Nanobody design against an Hpt domain-containing protein from Nitratidesulfovibrio

The target was an Hpt domain-containing protein from Nitratidesulfovibrio, possibly a single domain of it. The binder was a 112-residue nanobody, numbered sequentially here rather than by an antibody scheme. All structures and binding effects below were computed, not measured.

Target sequence: GTAPPRPVSPVPPAASGGQRTEPHGHMGDDIDPFIPGLLETLDAALDDARRGRADGSTFAVQEAAARIAGKAESFGLRVLERIARCVERAATADDMEAVRDLLPELEAAVERNRIALAPRVGQATRRG

Starting nanobody: EVQLVESGGGLVQAGGSLRLSCVASGISLDGKPLAWYRQPPGNERDWVATILKRWKDYADSVKGRFTVSRDNAKNTLYLQMNSLEPEDTATYYCWDILNDIWGQGTLVTVSS

Structure prediction before any mutation:
Amino acid sequence: GTAPPRPVSPVPPAASGGQRTEPHGHMGDDIDPFIPGLLETLDAALDDARRGRADGSTFAVQEAAARIAGKAESFGLRVLERIARCVERAATADDMEAVRDLLPELEAAVERNRIALAPRVGQATRRG
Amino acid sequence: EVQLVESGGGLVQAGGSLRLSCVASGISLDGKPLAWYRQPPGNERDWVATILKRWKDYADSVKGRFTVSRDNAKNTLYLQMNSLEPEDTATYYCWDILNDIWGQGTLVTVSS
């Protein structure tokens, strides 16, 4: 028969369903010490994006979204990365109406990752 | 149960056109952020297009040739692919971004 391929794809094939927003199982424990800094960066960037929206500054939104997208990419957070890239590109196009429509989606994506990663923060800081 | 099912793939000559469909069941696609991705043979899955409300965006490699659209009455996401090139050969997937649900894919083969 066909030899089964055993290397696990970083992006699951369609048969395994969608990618998770929970990076801890896919990223292993090697990234746990970096999770608090990741969460701080995401929170700060999200605050900057909110301020940019309030100020009407698509440039500020673009910069903040790019930071979120870059961190999400580095940590393999596929859903967060895609949403952040959408906000970044809408801001680059100077489309504040699109930014206002998309920013709640980015907020939701950041929150989902915070919830998923929160248990690993305690584990990383409790090494005996 | 929420499902996304892609269809419309097949064999097409370079320069040709093809329209992919992604039909949803168990959920409404209206107003949802949705994407198309593709996986060329032996390669990683690459982003193709996103539609979020009225915002549409495309990878540079397909901009001007591909158009993403949504028909809410049919609960269907479309990808119109024109001026196809052999490099467009891939399995194409639709993705419900927020629910993180993928379809099973439809194969597009572009022959020269």

The starting site was a largely helical surface where the target's V79, I83, C86 and L102 lay among charged residues, including R82, R89, D101 and R112. The nanobody met it with CDR2, CDR3 and part of its framework. Mutations always refer to the nanobody.

Candidate 1. L52→I changed a CDR2 leucine that rested against target L102. The variant was predicted to bind more avidly than the starting design. Isoleucine kept that contact and added target C86, probably fitting this nonpolar patch more closely. It became the running best.

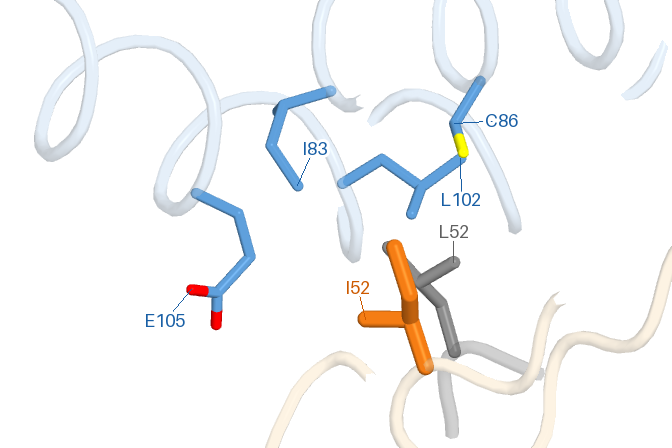
L52→I near target C86 and L102, with the old side chain gray, the new one orange and target residues blue. The close-ups each come from a single predicted structure, whose polar contacts are dashed; the discussion ignores those that don't recur across predictions.

Candidate 2. I52→L + R54→H + I97→T altered CDR2 contacts with target C86 and L102, a CDR2 salt bridge to target E97, and CDR3 packing against target V79, R82 and I83. The set was predicted to be highly unfavorable for binding and was dropped. No reliable complex emerged, so neither contacts nor blame could be assigned.

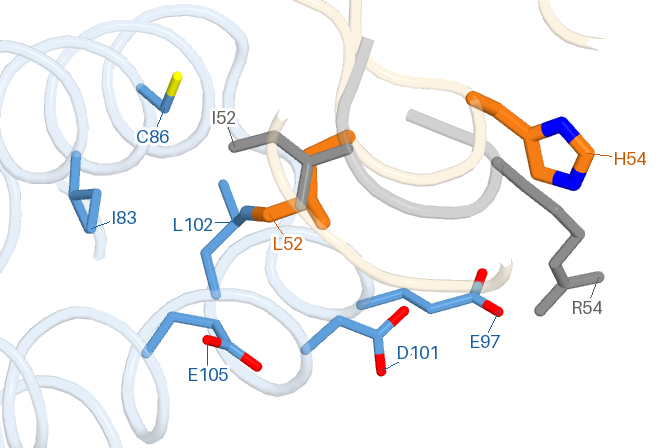
I52→L and R54→H with target C86, E97 and L102.

Candidate 3. I52→V + L98→W + D100→N changed the same CDR2 position and two in CDR3. L98 had touched target I83, A109 and R112, while D100 had touched target V79 and paired with R78. The predicted effect on the interaction was favorable, and all three were kept. W98 added packing on target A108 and R112, V52 retained only L102, and N100 only V79. The broader tryptophan may have offset the lost contacts, but its share was not isolated.

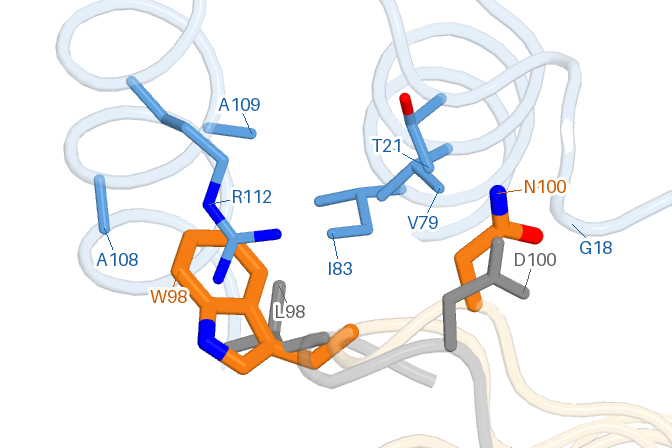
L98→W and D100→N with target V79, I83, A108, A109 and R112.

Candidate 4. D57→S removed a CDR2 carboxylate that formed a salt bridge with target R89. The modelled effect on binding was detrimental, and D57 stayed. Serine hydrogen-bonded to R89 in a shifted pose, apparently a poor substitute for the charge pair.

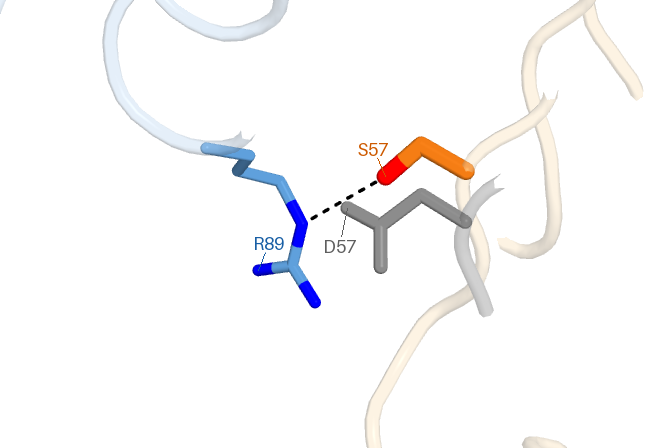
D57→S beside target R89.

Candidate 5. N100→L replaced a CDR3 asparagine lying against target V79. This variant was expected to bind less avidly than the running best and was discarded. Leucine still touched V79, but the pose moved and nanobody W95 lost target R82. The position may suit a small polar group better.

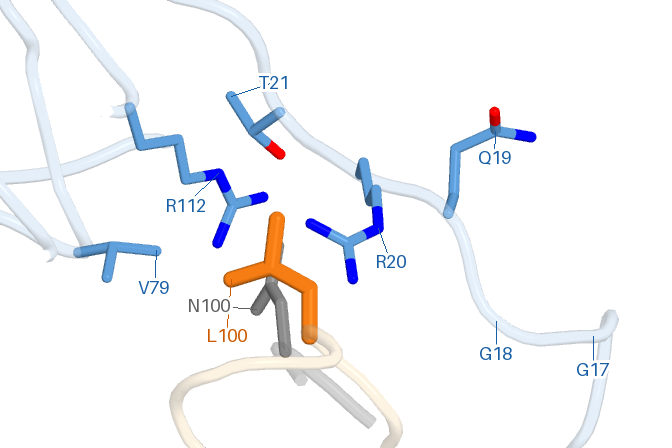
N100→L with target V79 and the G17–T21 stretch.

Candidate 6. R54→S removed the CDR2 salt bridge to target E97. It was predicted to be neutral for binding, and the running best was unchanged. Serine made no lasting target contact, suggesting that this bridge contributed little.

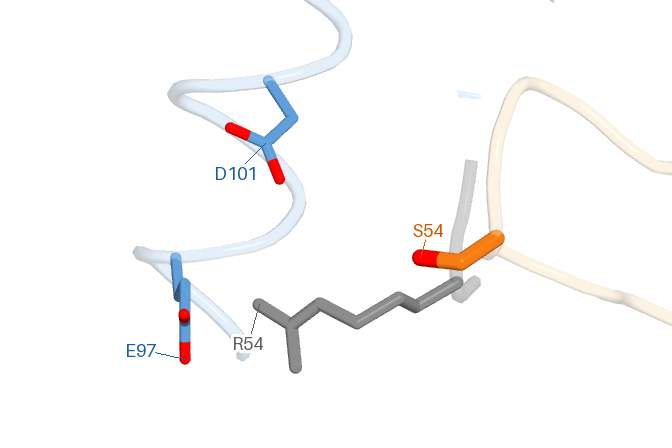
R54→S near target E97 and D101.

Candidate 7. W98→D put an acid where the CDR3 tryptophan had covered target I83, A108, A109 and R112. The prediction for the pairing was unfavorable, so W98 stayed. Aspartate formed a salt bridge with R112 but lost the packing and sat near the like-charged target E105, which together probably outweighed the gain.

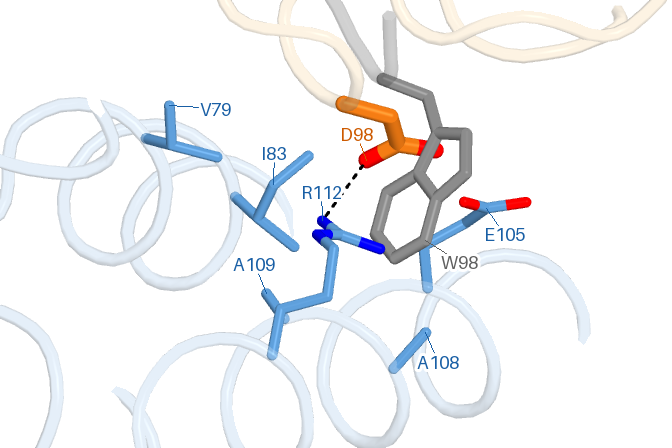
W98→D with target I83, E105, A108, A109 and R112.

Candidate 8. T50→M lengthened a CDR2 residue that touched target C86. Its computed effect on binding was detrimental, and it was not kept. Methionine lay against target R82 instead, while nanobody W95 and I97 lost that arginine. The longer chain may have displaced them.

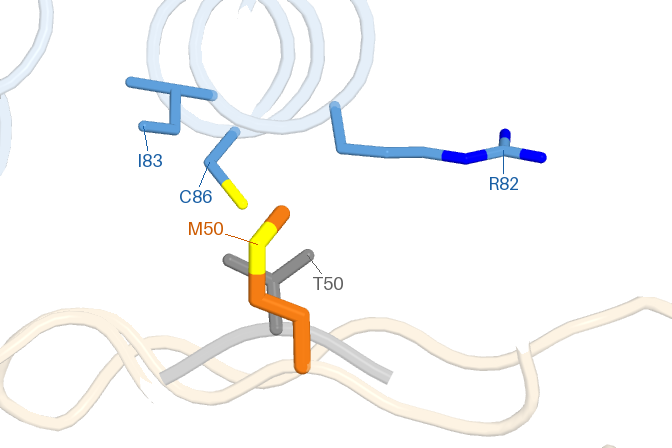
T50→M with target R82, I83 and C86.

Candidate 9. P33→L + W98→L replaced a CDR1 proline that only grazed target E105 and the tryptophan spanning target I83, A108, A109 and R112. The variant was predicted to bind more avidly and became the running best. L98 kept the tryptophan's partners, L33 reached target I83, C86, L102 and E105, and nanobody N99 gained a hydrogen bond to R112. The added nonpolar coverage was a plausible cause, although both mutations arrived together.

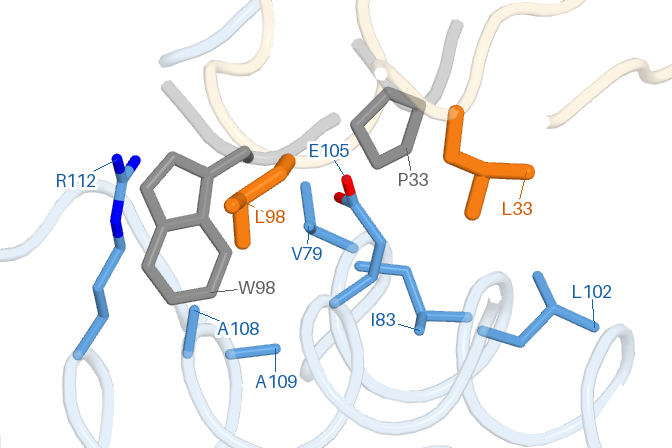
W98→L and P33→L with target I83, L102, E105, A109 and R112.

Candidate 10. V52→L enlarged the CDR2 valine touching target L102. It was predicted to favor binding and was carried forward. Leucine also reached target D101, nanobody K53 gained a salt bridge to D101, and the Y58 backbone regained a hydrogen bond to target R89. Since isoleucine had beaten leucine earlier, the preferred shape probably depended on neighbors such as L33.

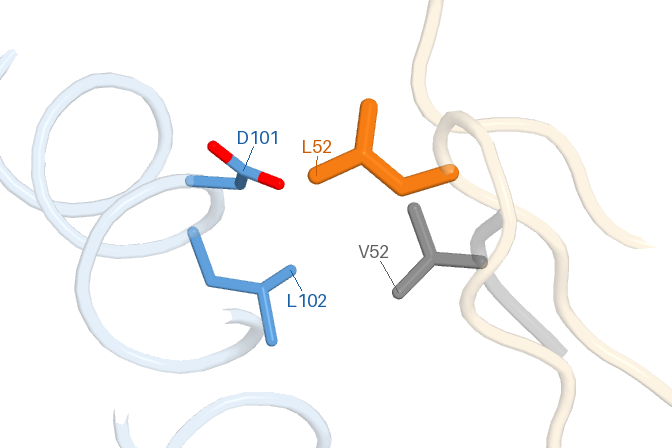
V52→L beside target D101 and L102.

Candidate 11. L52→R + K53→H + N100→Y altered CDR2 packing on target D101 and L102, the salt bridge to D101, and an asparagine that touched target V79 and hydrogen-bonded to the E22 backbone. The predicted result was strongly unfavorable, and the set was dropped. R52 paired with target D101 and E105, and Y100 spread along target R20–P23. However, nanobody L33 lost L102 and W95 lost R82, so the new contacts may have cost central packing.

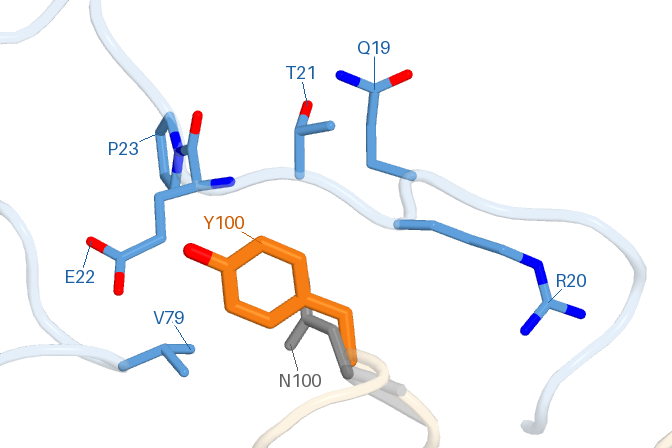
N100→Y with target R20–P23 and V79, the old binder laid onto the new pose.

Candidate 12. W55→F + W95→E + N100→Y changed the CDR2 tryptophan on target C86, A90, A98 and L102, the CDR3 tryptophan on target V79 and R82, and the asparagine at target E22 and V79. The modelled effect on binding was severely detrimental, and none was kept. F55 lost C86, E95 traded packing for a salt bridge to R82, and Y100 lacked the hydrogen bond to E22. Any of these could have contributed.

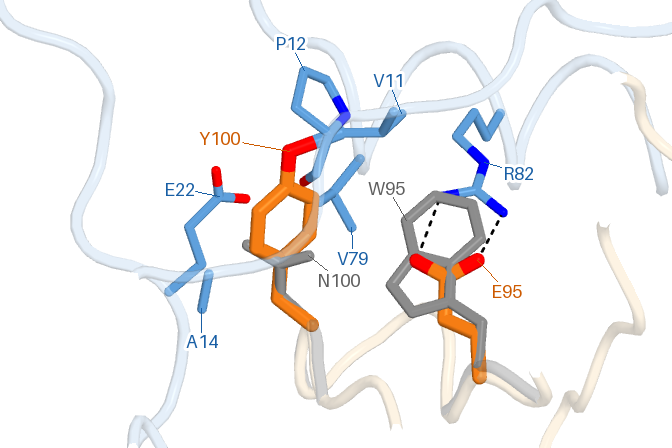
N100→Y and W95→E with target E22, V79 and R82, the old binder laid onto the new pose.

Candidate 13. G31→S added a side chain to a CDR1 residue that scarcely met target E105. The variant was expected to bind about as well as the running best, which was retained. Serine remained just as peripheral, which likely explained the indifference.

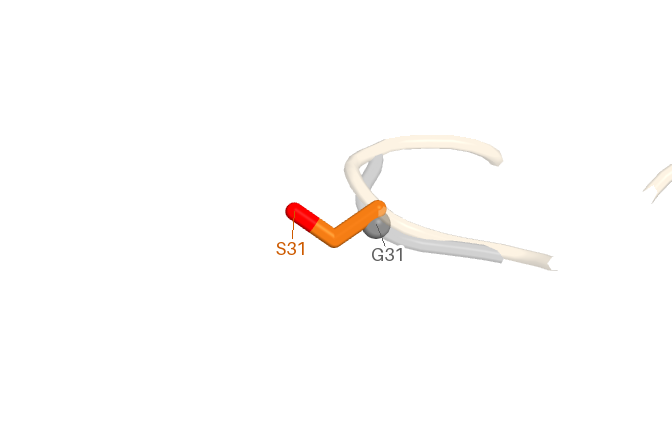
G31→S, with the old binder laid onto the new pose and no target residue close enough to draw.

Candidate 14. L33→Y + L98→I replaced the CDR1 leucine on target I83, C86, L102 and E105 and the CDR3 leucine on target I83, A108, A109 and R112. The pair was predicted to be very unfavorable for binding and was discarded. With no dependable pose, this candidate could not separate their effects.

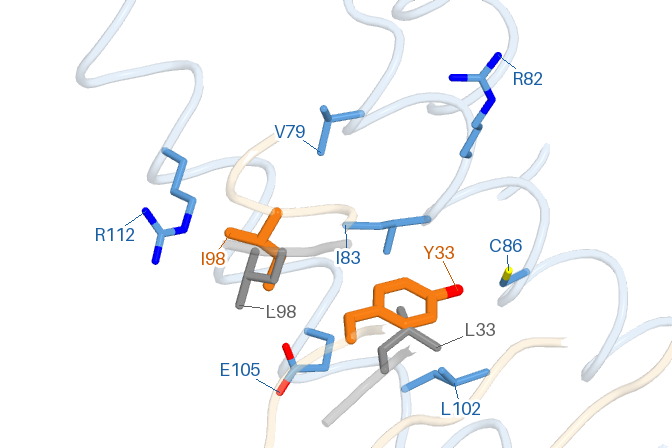
L98→I and L33→Y with target I83, C86, L102, E105 and R112.

Candidate 15. Y58→K + L98→W changed a CDR2 residue whose backbone bonded to target R89, along with the leucine spanning target I83 to R112. The computed outcome was strongly unfavorable, and both were dropped. Each position kept its contacts, but nanobody L33 lost target L102 and E105, and N99 lost R112. Tryptophan had been accommodated alongside P33, so the lysine or a poor fit with L33 may have been responsible.

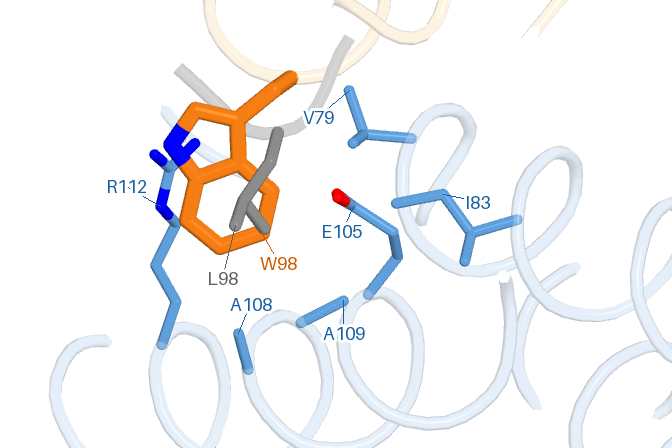
L98→W with target I83, E105, A108, A109 and R112.

Candidate 16. L52→D placed an acid where leucine had lain against target D101 and L102. The predicted effect on binding was highly detrimental, so L52 stayed. Aspartate still touched L102 but lost D101 and approached target E105, probably incurring repulsion on this acidic stretch.

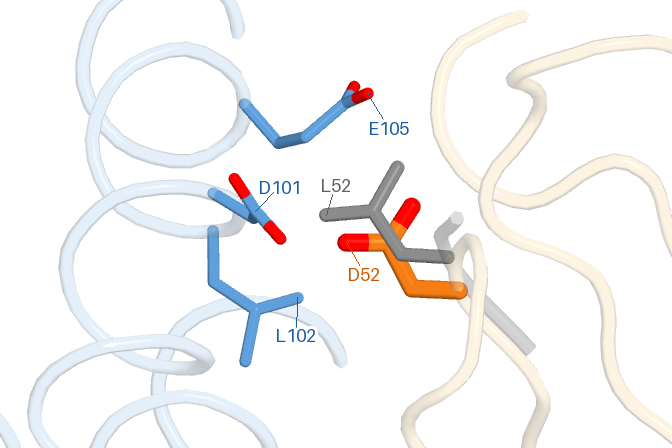
L52→D with target D101, L102 and E105.

Candidate 17. L98→I moved the branch point of the side chain touching target I83, A108, A109 and R112. The variant was predicted to bind far less avidly than the running best and was rejected. Isoleucine reached only target I83 and E105, and nanobody L33 lost both. Branching next to the backbone apparently suited this spot poorly, despite equal size and similar hydrophobicity.

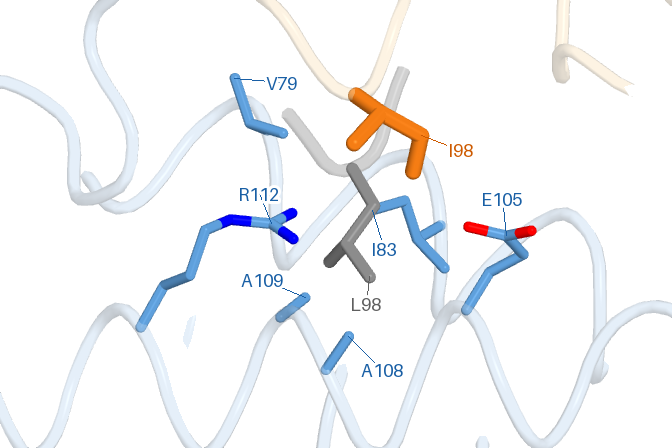
L98→I with target I83, E105, A108, A109 and R112.

Candidate 18. L33→Y alone put an aromatic ring where leucine had met target I83, C86, L102 and E105. It was predicted to be very unfavorable for binding and was not kept. As in candidate 14, no credible pose was found, perhaps because tyrosine was too bulky for the space between the helices.

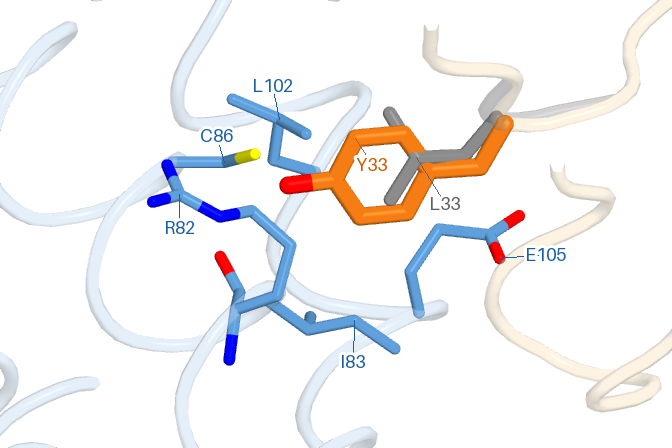
L33→Y with target I83, C86, L102 and E105, the variant laid onto the earlier design's pose.

Candidate 19. L33→P restored the original CDR1 residue in place of the leucine on target I83, C86, L102 and E105. The prediction was sharply unfavorable, and L33 stayed. Proline only brushed I83, and nanobody L98 lost its packing on target A108, A109 and R112. This suggested that L33 both filled the central patch and helped seat CDR3.

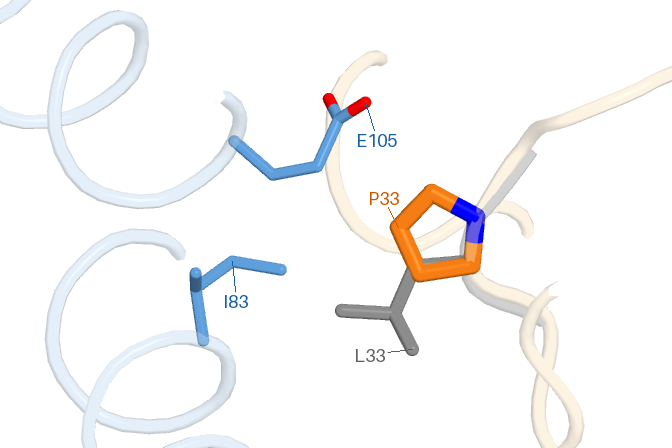
L33→P with target I83 and E105, the old binder laid onto the new pose.

The best design overall was candidate 10, which had a confidently modelled interface and was predicted to bind far better than the start. Positions 52 and 98 had returned to leucine, leaving P33→L + D100→N as the net change.

Final nanobody: EVQLVESGGGLVQAGGSLRLSCVASGISLDGKLLAWYRQPPGNERDWVATILKRWKDYADSVKGRFTVSRDNAKNTLYLQMNSLEPEDTATYYCWDILNNIWGQGTLVTVSS

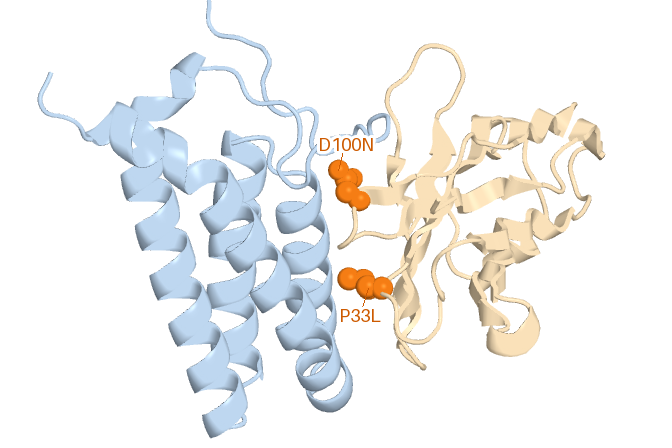
The final complex, with the target pale blue, the nanobody pale orange and side chains that differ from the start as orange spheres.

The predictions favored close nonpolar packing across the target's I83, C86, L102 and A109. On the nanobody, that meant leucine at 33 and at 98, and an aliphatic residue at 52, where leucine beat valine once L33 was present. Nanobody W47, W55, W95 and I97 completed the packing, although none was tested alone. Around this core, the models favored aspartate at 57 opposite target R89 and asparagine over leucine at 100, while positions 31 and 54 tolerated serine. They disfavored acids at 52 and 98 near target E105, tyrosine or proline at 33, isoleucine at 98 and methionine at 50. New salt bridges did not rescue any candidate that gave up central packing.